Interviewer: The target is the ATP-binding protein of an ABC transporter from Ligilactobacillus: MTTALEVKHINKKYKNKVVLNDINFSIQSGEIVALIGKNGAGKSTLINIITKLIQQDSGQSKIFEKEKFDRNLIGVMMQENISLDRITVKEIIKLIRTYYRNPMSYQAILALSELQNYTNHPMDKLSGGQKRKLQFALTLAGNPDLIFLDEPTVGMDAESRTKFWKHIDELKKQGKTFLITSHYLEELEKVANRFIFLHNQKIIFDGSLNEMGKQLKKVQVTFNSELIEDIFNKLPAVLRVSELNHHYTLITSDVNSLITQLVPYLSAIDNLEIRQQNLDTLMDSLIRNEE

The starting design is an 86-residue minibinder: MLKELLDKVNVNNPVELRIAIFLFFKQKNPDDFTEEDIEELKEVVDLLQKNISKESSEEEIFNIYQQAYPDASDEEAYKFVEKLFK

Folding the sequences together gives this model.
């Protein structure tokens, strides 16, 4: 396993407002790592520091073991699009190709952008989704090994987002490494194998979705029953009971224990479902536990 | 004006800076650059040199010039770069 990114003790503030406080983590080659958190939590600031677009106040980061990394090894797709008149799709692709030692072919970049019919079209005349597709293609133009993607699917329709994430998975299979932010958390759950959660200027979680679920240990069990609420409220594994029209929702941190405790009542229970929390609800639970 | 183009990009991003320089070159023929235009370009050279050597900056400007003016000879591009880095 080769370390693609190492971040040690990074701190950043703007005019006394702390944005990042002692950030530490590393990324191994071949990982798809999701950087999650609320807007304004410091995600873009962290990416900007790692990619040397802005300077940290203290700490260091290394890309493939070097602080002053080779620009050909990384691709960076920032949240904001560049929209300039007088430059066409064809011109920007050709221009960016000359920045790199071993670039993708013009045709490969064009195909990735899905702008084959727009080569003479100015960048500022593209739709938001078209601009994102072009920027993604340009991000990959140098055949990078480590790719930073900040909200890469904003402005894309659902079909385009599905194609995008499929392509990310294909690049991972080729050994590419990613650090990605996105507000489409359900889609991110399907492609990322590791989640770094940035909250209140700090990393409050770093691990797999399965590890996050185990740490929080909160699962919903739902069913219909004519039994009175007090029966379920007294079960040791139950953290919370709610009921509406004989439909029960039980919250537990130990689903196996709860199911075991429900066995005597199964003949009086219908439509039993066990629901794992999704990434969004796990994030909310992590925030509450941080208090 | 180059300054207007620089306001549209993140000047700490070398790729965006490259785009801005290219668009500045496309605004007019090389023979039409004023001394003011050359001074603006020298400010951009300082930005490039934050992250790369002087020699690499010269090569980068040379390549951008050739992309903006594909009919220019290598000698014409080199001569312009020489003037810019003096």
């Amino acid at each position: 396993m080769t370390t693609a990114l190492e971040v040690k003790h990074i701190n950043k503030k703007y005019k006394n407002k702390v944005v990042l406080n002692d950030i530490n983590f590393s990324i191994q080659s071949g990982e798809i790592v999701a950087l999650i958190g609320k807007n304004g939590a410091g995600k873009s600031t962290l990416i900007n520091i790692i990619t040397k677009l802005i300077q940290q106040d203290s700490g260091q980061s290394k890309i493939f073991e070097k602080e002053k990394f080779d620009r050909n090894l990384i691709g960076v797709m920032m949240q904001e699009n560049i929209s300039l008149d007088r430059i066409t799709v064809k011109e920007i692709i050709k221009l960016i190709r000359t920045y790199y030692r071993n670039p993708m072919s013009y045709q490969a970049i064009l195909a990735l952008s899905e702008l084959q019919n727009y080569t003479n079209h100015p960048m500022d005349k593209l739709s938001g989704g078209q601009k994102r597709k072009l920027q993604f293609a340009l991000t990959l133009a140098g055949n990078p090994d480590l790719i930073f993607l900040d909200e890469p699917t904003v402005g894309m329709d659902a079909e385009s987002r599905t194609k995008f994430w499929k392509h990310i998975d294909e690049l991972k299979k080729q050994g590419k490494t990613f650090l990605i932010t996105s507000h489409y958390l359900e889609e991110l759950e399907k492609v990322a194998n590791r989640f770094i959660f940035l909250h209140n200027q700090k990393i409050i979680f770093d691990g797999s979705l399965n590890e996050m679920g185990k740490q929080l240990k909160k699962v919903q069990v739902t069913f219909n029953s004519e039994l009175i609420e007090d029966i379920f409220n007294k079960l040791p594994a139950v953290l919370r009971v709610s009921e509406l029209n004989h439909h029960y929702t039980l919250i537990t941190s130990d689903v196996n224990s709860l199911i075991t405790q429900l066995v005597p009542y199964l003949s009086a229970i219908d439509n039993l479902e066990i629901r794992q929390q999704n990434l969004d609800t796990l994030m909310d639970s992590l925030i509450r536990n941080e208090e | 004006m180059l300054k207007e183009l620089l306001d549209k990009v993140n000047v700490n991003n070398p790729v965006e800076l490259r785009i801005a320089i290219f668009l500045f070159f496309k605004q007019k023929n090389p023979d039409d650059f004023t001394e003011e235009d050359i001074e603006e370009l020298k400010e951009v050279v300082d930005l490039l040199q934050k992250n790369i050597s002087k020699e690499s900056s010269e090569e980068e400007i040379f390549n951008i010039y050739q992309q903006a003016y594909p009919d220019a000879s290598d000698e014409e591009a080199y001569k312009f770069v020489e003037k810019l880095f003096k």

How does it sit?

Designer: Every structure and binding outcome here is a computed prediction, with nothing measured in an assay. The binder's helix 2 lays P14, V15, I19, F22 and L23 on a hydrophobic patch formed by the target's L84, I87, I92, L95, I96 and Y99. Binder R18 hydrogen-bonds to target T98, and binder K26 forms a salt bridge with target E91. Helix 1, the following loop and helix 4 add contacts around the edges.

Interviewer: I'll call the best design so far the parent, and edits are always on the binder. Take V15T, F22H and N51L. V15 touches target I96 and Y99, F22 touches I87, E91 and L95, and N51 grazes K68. Better, worse or tie?

Designer: Far worse, as predicted, with no reliable placement on the target. Making two hydrophobic contact residues more polar probably weakens the patch, though the edits can't be separated.

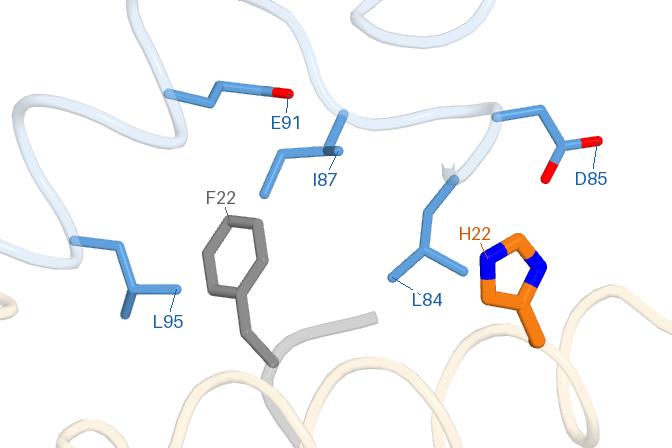
F22H laid onto the parent's pose near target I87, E91 and L95, with the old side chain gray, the new one orange and target residues blue. These views use one predicted model apiece and draw its polar contacts as dashes; the text goes by what most predictions agree on, which may be fewer bonds.

Interviewer: Do P14N, K26E and N51D improve or spoil binding? P14 rests on target Y99, K26 bonds to E91 and the R86 backbone, and N51 grazes K68.

Designer: They are predicted to spoil it badly, leaving the binding position uncertain. K26E would replace attraction to target E91 with repulsion, a plausible contributor.

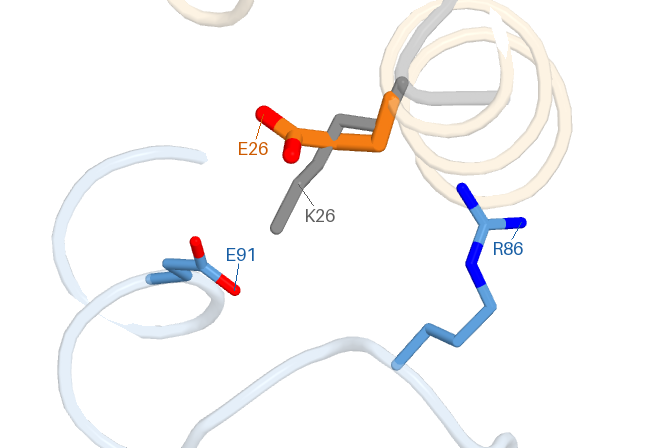
K26E laid onto the parent's pose beside target R86 and E91.

Interviewer: Would L5I, V15M and S56E loosen the grip? Only V15 has steady contacts, with target I96 and Y99.

Designer: No, the predicted grip tightens, and this becomes the parent. M15 keeps both contacts and reaches target Y100, while binder L23 picks up R86. Methionine's longer reach may help, but I5 and E56, without steady contacts here, could act indirectly.

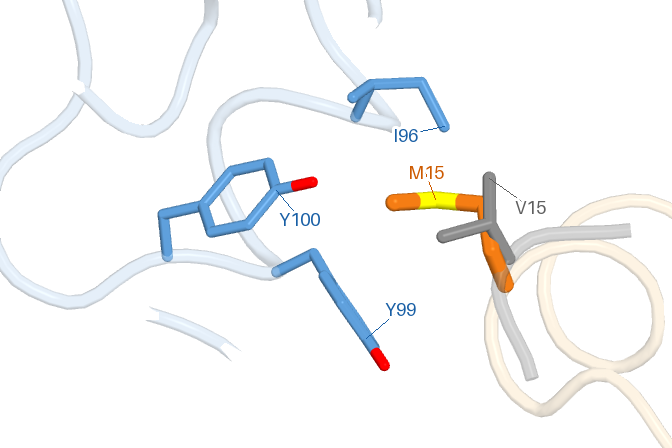
V15M with target I96, Y99 and Y100.

Interviewer: Is a variant with R18Q, L23A and N63G stronger? R18 contacts target T98 and Y99 and lies near the like-charged R71. L23 touches L84, R86 and I87, and N63 has no steady partner.

Designer: Yes, stronger in the prediction, so all three stay. Q18 keeps T98 and Y99 and touches L95, while A23 retains only I87. Binder Q67 gains a hydrogen bond to the target's E91 backbone, and K26 loses its bond to R86. Relief of repulsion may contribute, but no edit is isolated.

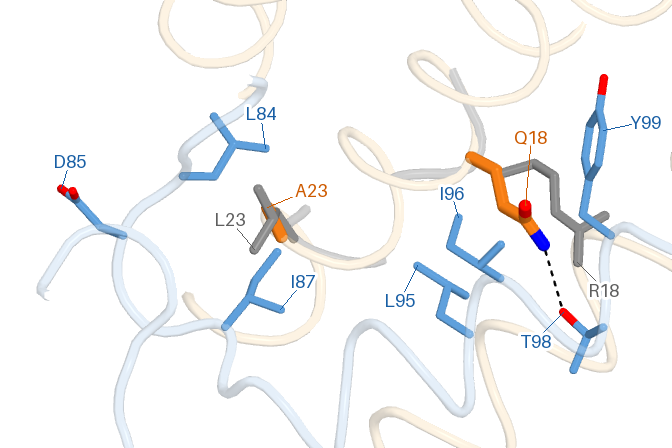
R18Q and L23A with target L84, I87, L95, T98 and Y99.

Interviewer: A23 touches target I87. Would A23K be preferred?

Designer: No, the parent is predicted to bind better. K23 adds contact with target L84, plus a salt bridge and backbone hydrogen bond to D85, but binder Q67 trades its E91 bond for contact with T98. Perhaps lysine pays to shed water beside hydrophobic residues, or nudges the binder.

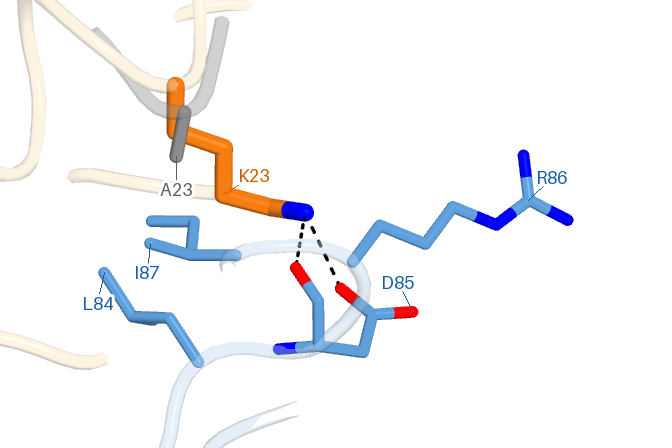
A23K with target L84, D85, R86 and I87.

Interviewer: True or false: L17I, Q18Y and Q67I weaken binding. L17 has no steady contact, Q18 meets target L95, T98 and Y99, and Q67 meets E91, K94 and L95.

Designer: False; predicted binding barely shifts, and the parent stays. Y18 reproduces glutamine's contacts, including the T98 hydrogen bond, while I67 touches only T98. Both positions seem tolerant, unless the effects cancel.

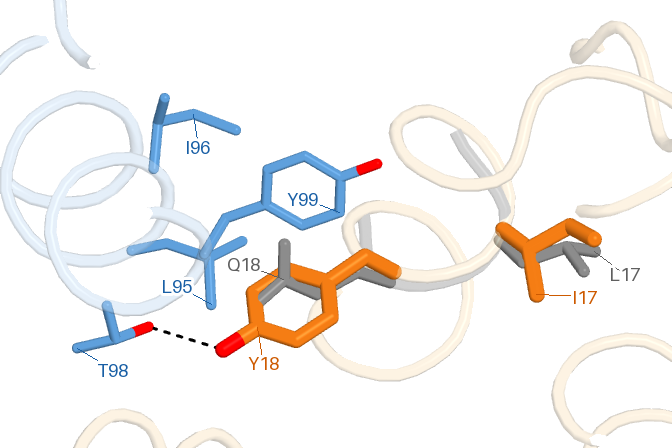
Q18Y and L17I with target L95, T98 and Y99.

Interviewer: How would you tag I5V, V9A and I19M? In this parent, I5 and V9 touch target L84, and I19 sits against I92, L95 and I96.

Designer: Far worse, by the prediction. V5 hardly reaches L84, A9 lets go, and binder K8 leaves it for a salt bridge with D85. M19 swaps L95 for I82. Uncovering L84 and changing the central fit probably outweigh the polar gains.

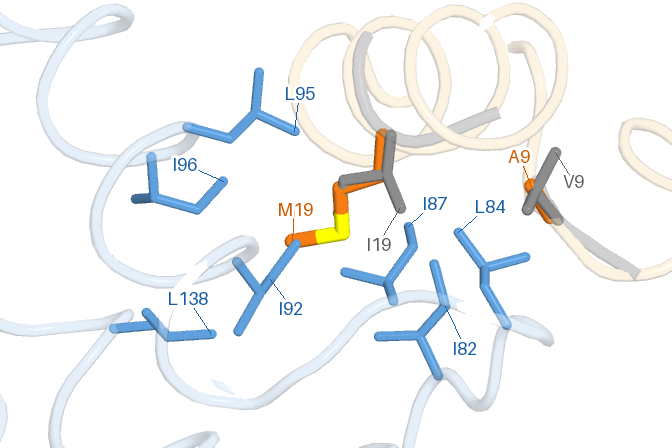
I19M and V9A with target I82, L84, I92, L95 and I96.

Interviewer: Q18 touches target L95 and Y99 and hydrogen-bonds to T98. Does Q18K alone help or harm?

Designer: It is predicted to help, giving a new parent. K18 keeps those contacts and also lies against T98, perhaps through its long carbon chain. Binder P14 gains target R71, but M15 loses Y100 and E60 loses its R71 salt bridge, so the contacts only partly explain it. Positive charge here is evidently acceptable.

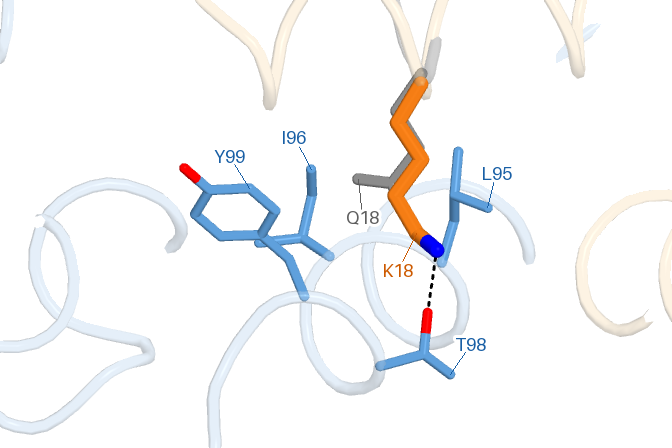
Q18K with target L95, T98 and Y99.

Interviewer: Would P14K, M15F and I19K cost grip? P14 now touches target R71, M15 touches I96 and Y99, and I19 touches I92, L95 and I96.

Designer: Yes, the predicted grip loosens sharply, and no dependable pose emerges. I suspect lysine's charge amid the hydrophobic partners of position 19, though the other edits may share the blame.

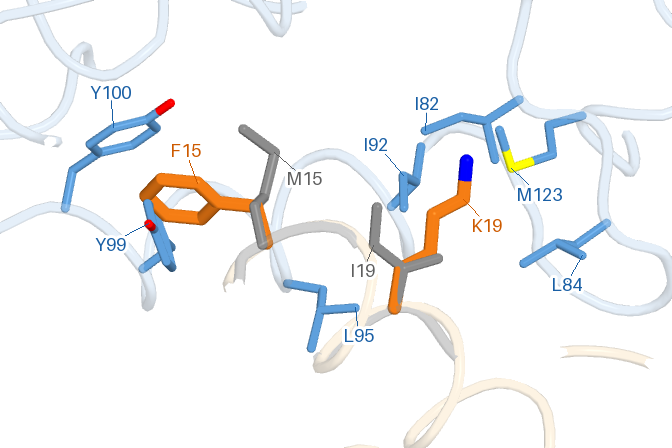
I19K and M15F laid onto the parent's pose near target I92, L95 and Y99.

Interviewer: Is K18Q with E60L and Q67V stronger? K18 meets target L95, T98 and Y99, E60 now lacks a steady partner, and Q67 meets E91, K94 and L95.

Designer: Yes, it is modelled as stronger and becomes the parent. Q18 hydrogen-bonds to T98 and the L95 backbone, L60 lies against Y99, V67 touches K94, and binder M15 regains Y100. Since lysine beat glutamine earlier, the hydrophobic edits on helix 4 likely supply the gain.

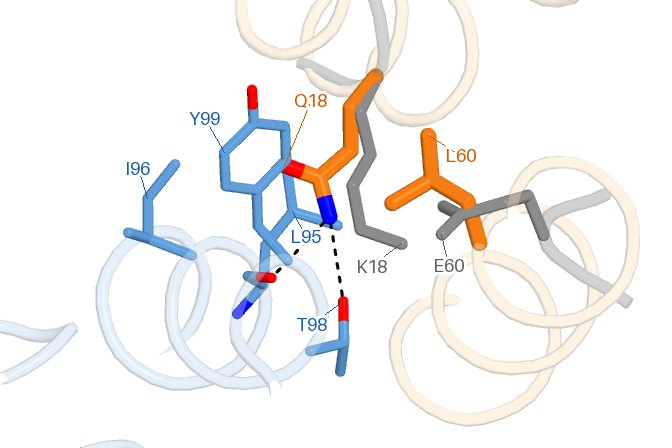
K18Q and E60L with target L95, T98 and Y99.

Interviewer: Would Q27T, I52L and I64A be preferred over that parent? Only I64 has a steady contact, with target L95.

Designer: Yes, this variant is expected to bind better and is carried forward. L52 reaches target R71, while A64 just brushes L95 and T98. Some contacts elsewhere disappear, including Q18's bond to the L95 backbone. A smaller residue may let helix 4 settle, but the contacts offer no clear explanation.

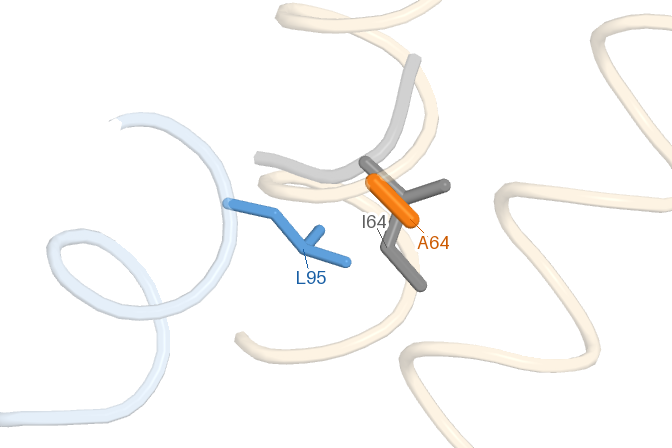
I64A beside target L95.

Interviewer: True or false: E16L, K26I and G63F weaken binding. E16 touches target I82, K26 bonds to E91 and the R86 backbone, and G63 grazes T98.

Designer: True, it is predicted to be much weaker. L16 keeps I82 and F63 presses on T98, but I26 merely touches R86. Losing lysine's salt bridge and hydrogen bond is a likely cost, and phenylalanine may crowd helix 4.

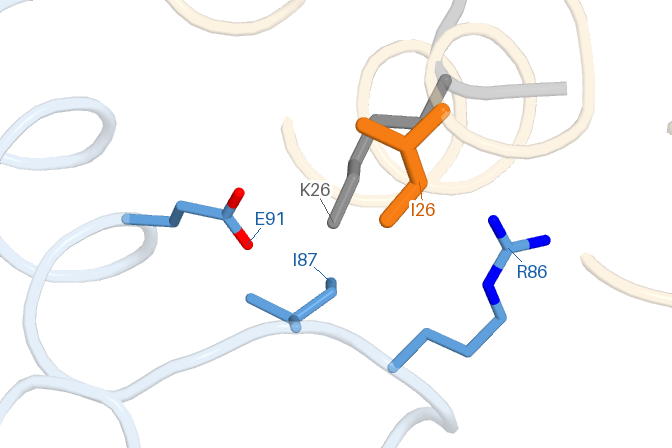
K26I with target R86, I87 and E91.

Interviewer: Better, worse or tie for P14Y, L52Y and V67D? The old residues touch target Y99, R71 and K94, respectively.

Designer: Far worse in the prediction. Y14 scarcely reaches Y99, Y52 keeps R71 and hydrogen-bonds to Y99, and D67 shifts to L95, bonding to its backbone. The new bonds may not repay lost proline packing and a charge placed against leucine.

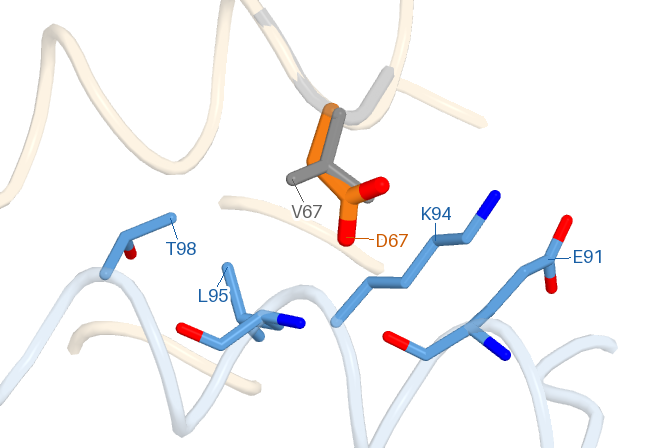
V67D with target E91, K94, L95 and T98.

Interviewer: Does Q18E improve or spoil things? Q18 touches target L95 and Y99 and hydrogen-bonds to T98.

Designer: Neither, according to the prediction, so Q18 stays. E18 loses Y99 but keeps L95 and the T98 bond. That bond, common to every residue tried here, may matter more than charge.

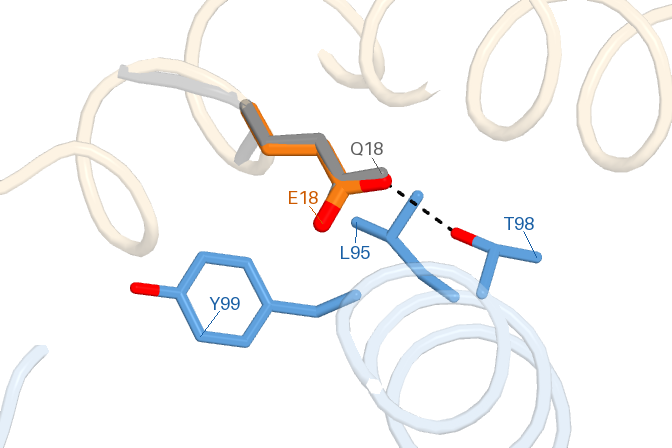
Q18E with target L95, T98 and Y99.

Interviewer: Would K8R, E56Y and A64E loosen the grip? K8 touches target L84, E56 now forms a salt bridge with R71, and A64 brushes L95 and T98.

Designer: Yes, the modelled grip loosens greatly. R8 keeps L84, Y56 trades the salt bridge for a bond to the Y99 backbone, and E64 presses on L95. Binder N12 and K26 lose their bonds to the target backbone. The broken charge pair and an acid against leucine are both plausible causes.

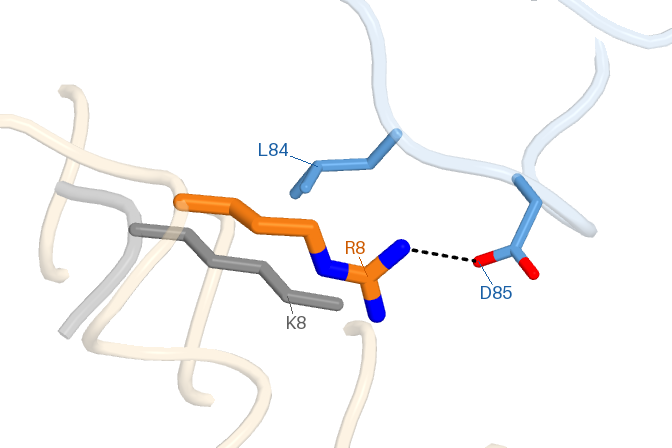
K8R with target L84 and D85.

Interviewer: Is M1G with M15Q and N29G stronger? Only M15 has steady contacts, with target I96, Y99 and Y100.

Designer: No, it is predicted to be about equivalent, and the parent stays. Q15 keeps I96 and Y99 and hydrogen-bonds to Y100. Glutamine's similar length and flexibility probably let it stand in for methionine.

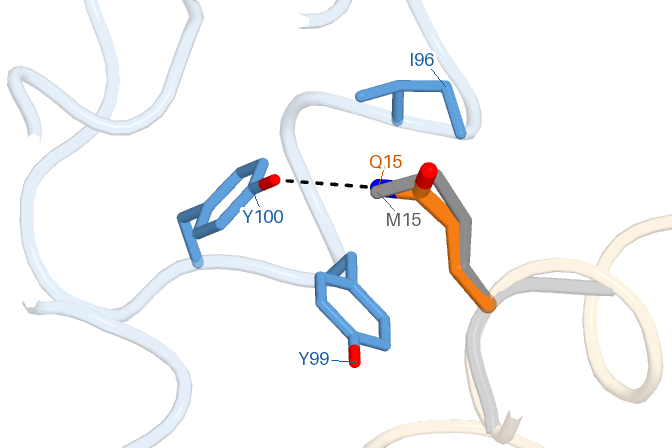
M15Q with target I96, Y99 and Y100.

Interviewer: Would K26E, L60F and V67N be preferred? K26 bonds to target E91 and the R86 backbone, L60 touches Y99, and V67 touches K94.

Designer: No, the parent is predicted to bind far better. F60 touches R71 and Y99, and N67 touches L95 and bonds to T98, but E26 sits near the like-charged E91. Binder N12, P14 and Q18 also lose interactions. Repulsion at position 26 is a likely contributor.

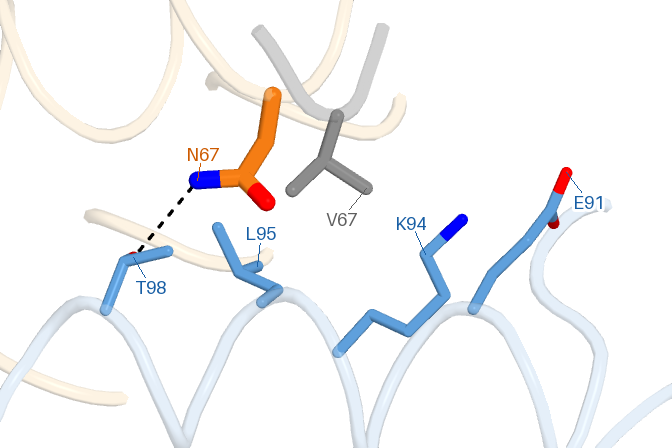
V67N with target E91, K94, L95 and T98.

Interviewer: Which design is best overall?

Designer: The parent that took on Q27T, I52L and I64A. It also carries L5I, V15M, R18Q, L23A, S56E, E60L, N63G and Q67V. Its modelled interface is confident, and it is predicted to bind far better than the start.

Its sequence is: MLKEILDKVNVNNPMELQIAIFAFFKTKNPDDFTEEDIEELKEVVDLLQKNLSKEESEELIFGAYQVAYPDASDEEAYKFVEKLFK

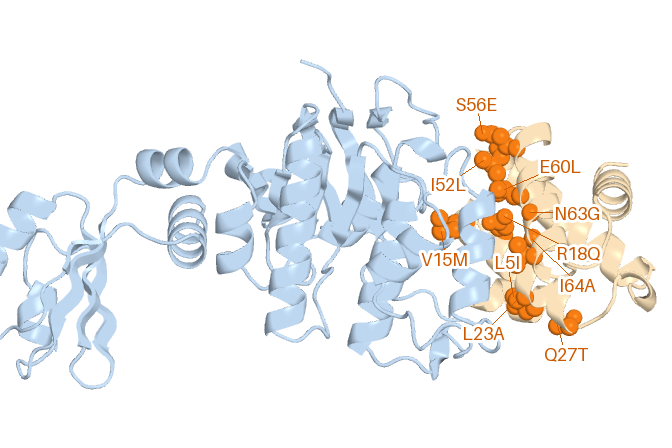
The final complex, with the target pale blue, the binder pale orange and side chains that differ from the start as orange spheres.

Interviewer: What does this target want from a binder?

Designer: The predictions favor a hydrophobic face on helix 2, with binder I19 and F22 covering target I87, I92, L95 and I96, and P14 against Y99. Position 15 suits a long, flexible residue reaching Y100, and position 18 a hydrogen-bonding partner for T98. At the rim, they favor binder K26 paired with target E91, E56 paired with R71, and hydrophobic L52, L60 and V67 against R71, Y99 and K94.

They disfavor lysine at 23. Less certainly, because these edits came in groups, they argue against replacing K26, uncovering target L84, adding bulk at 63, or putting charge at 19, 64 or 67. A new salt bridge or hydrogen bond is no guarantee of better predicted binding.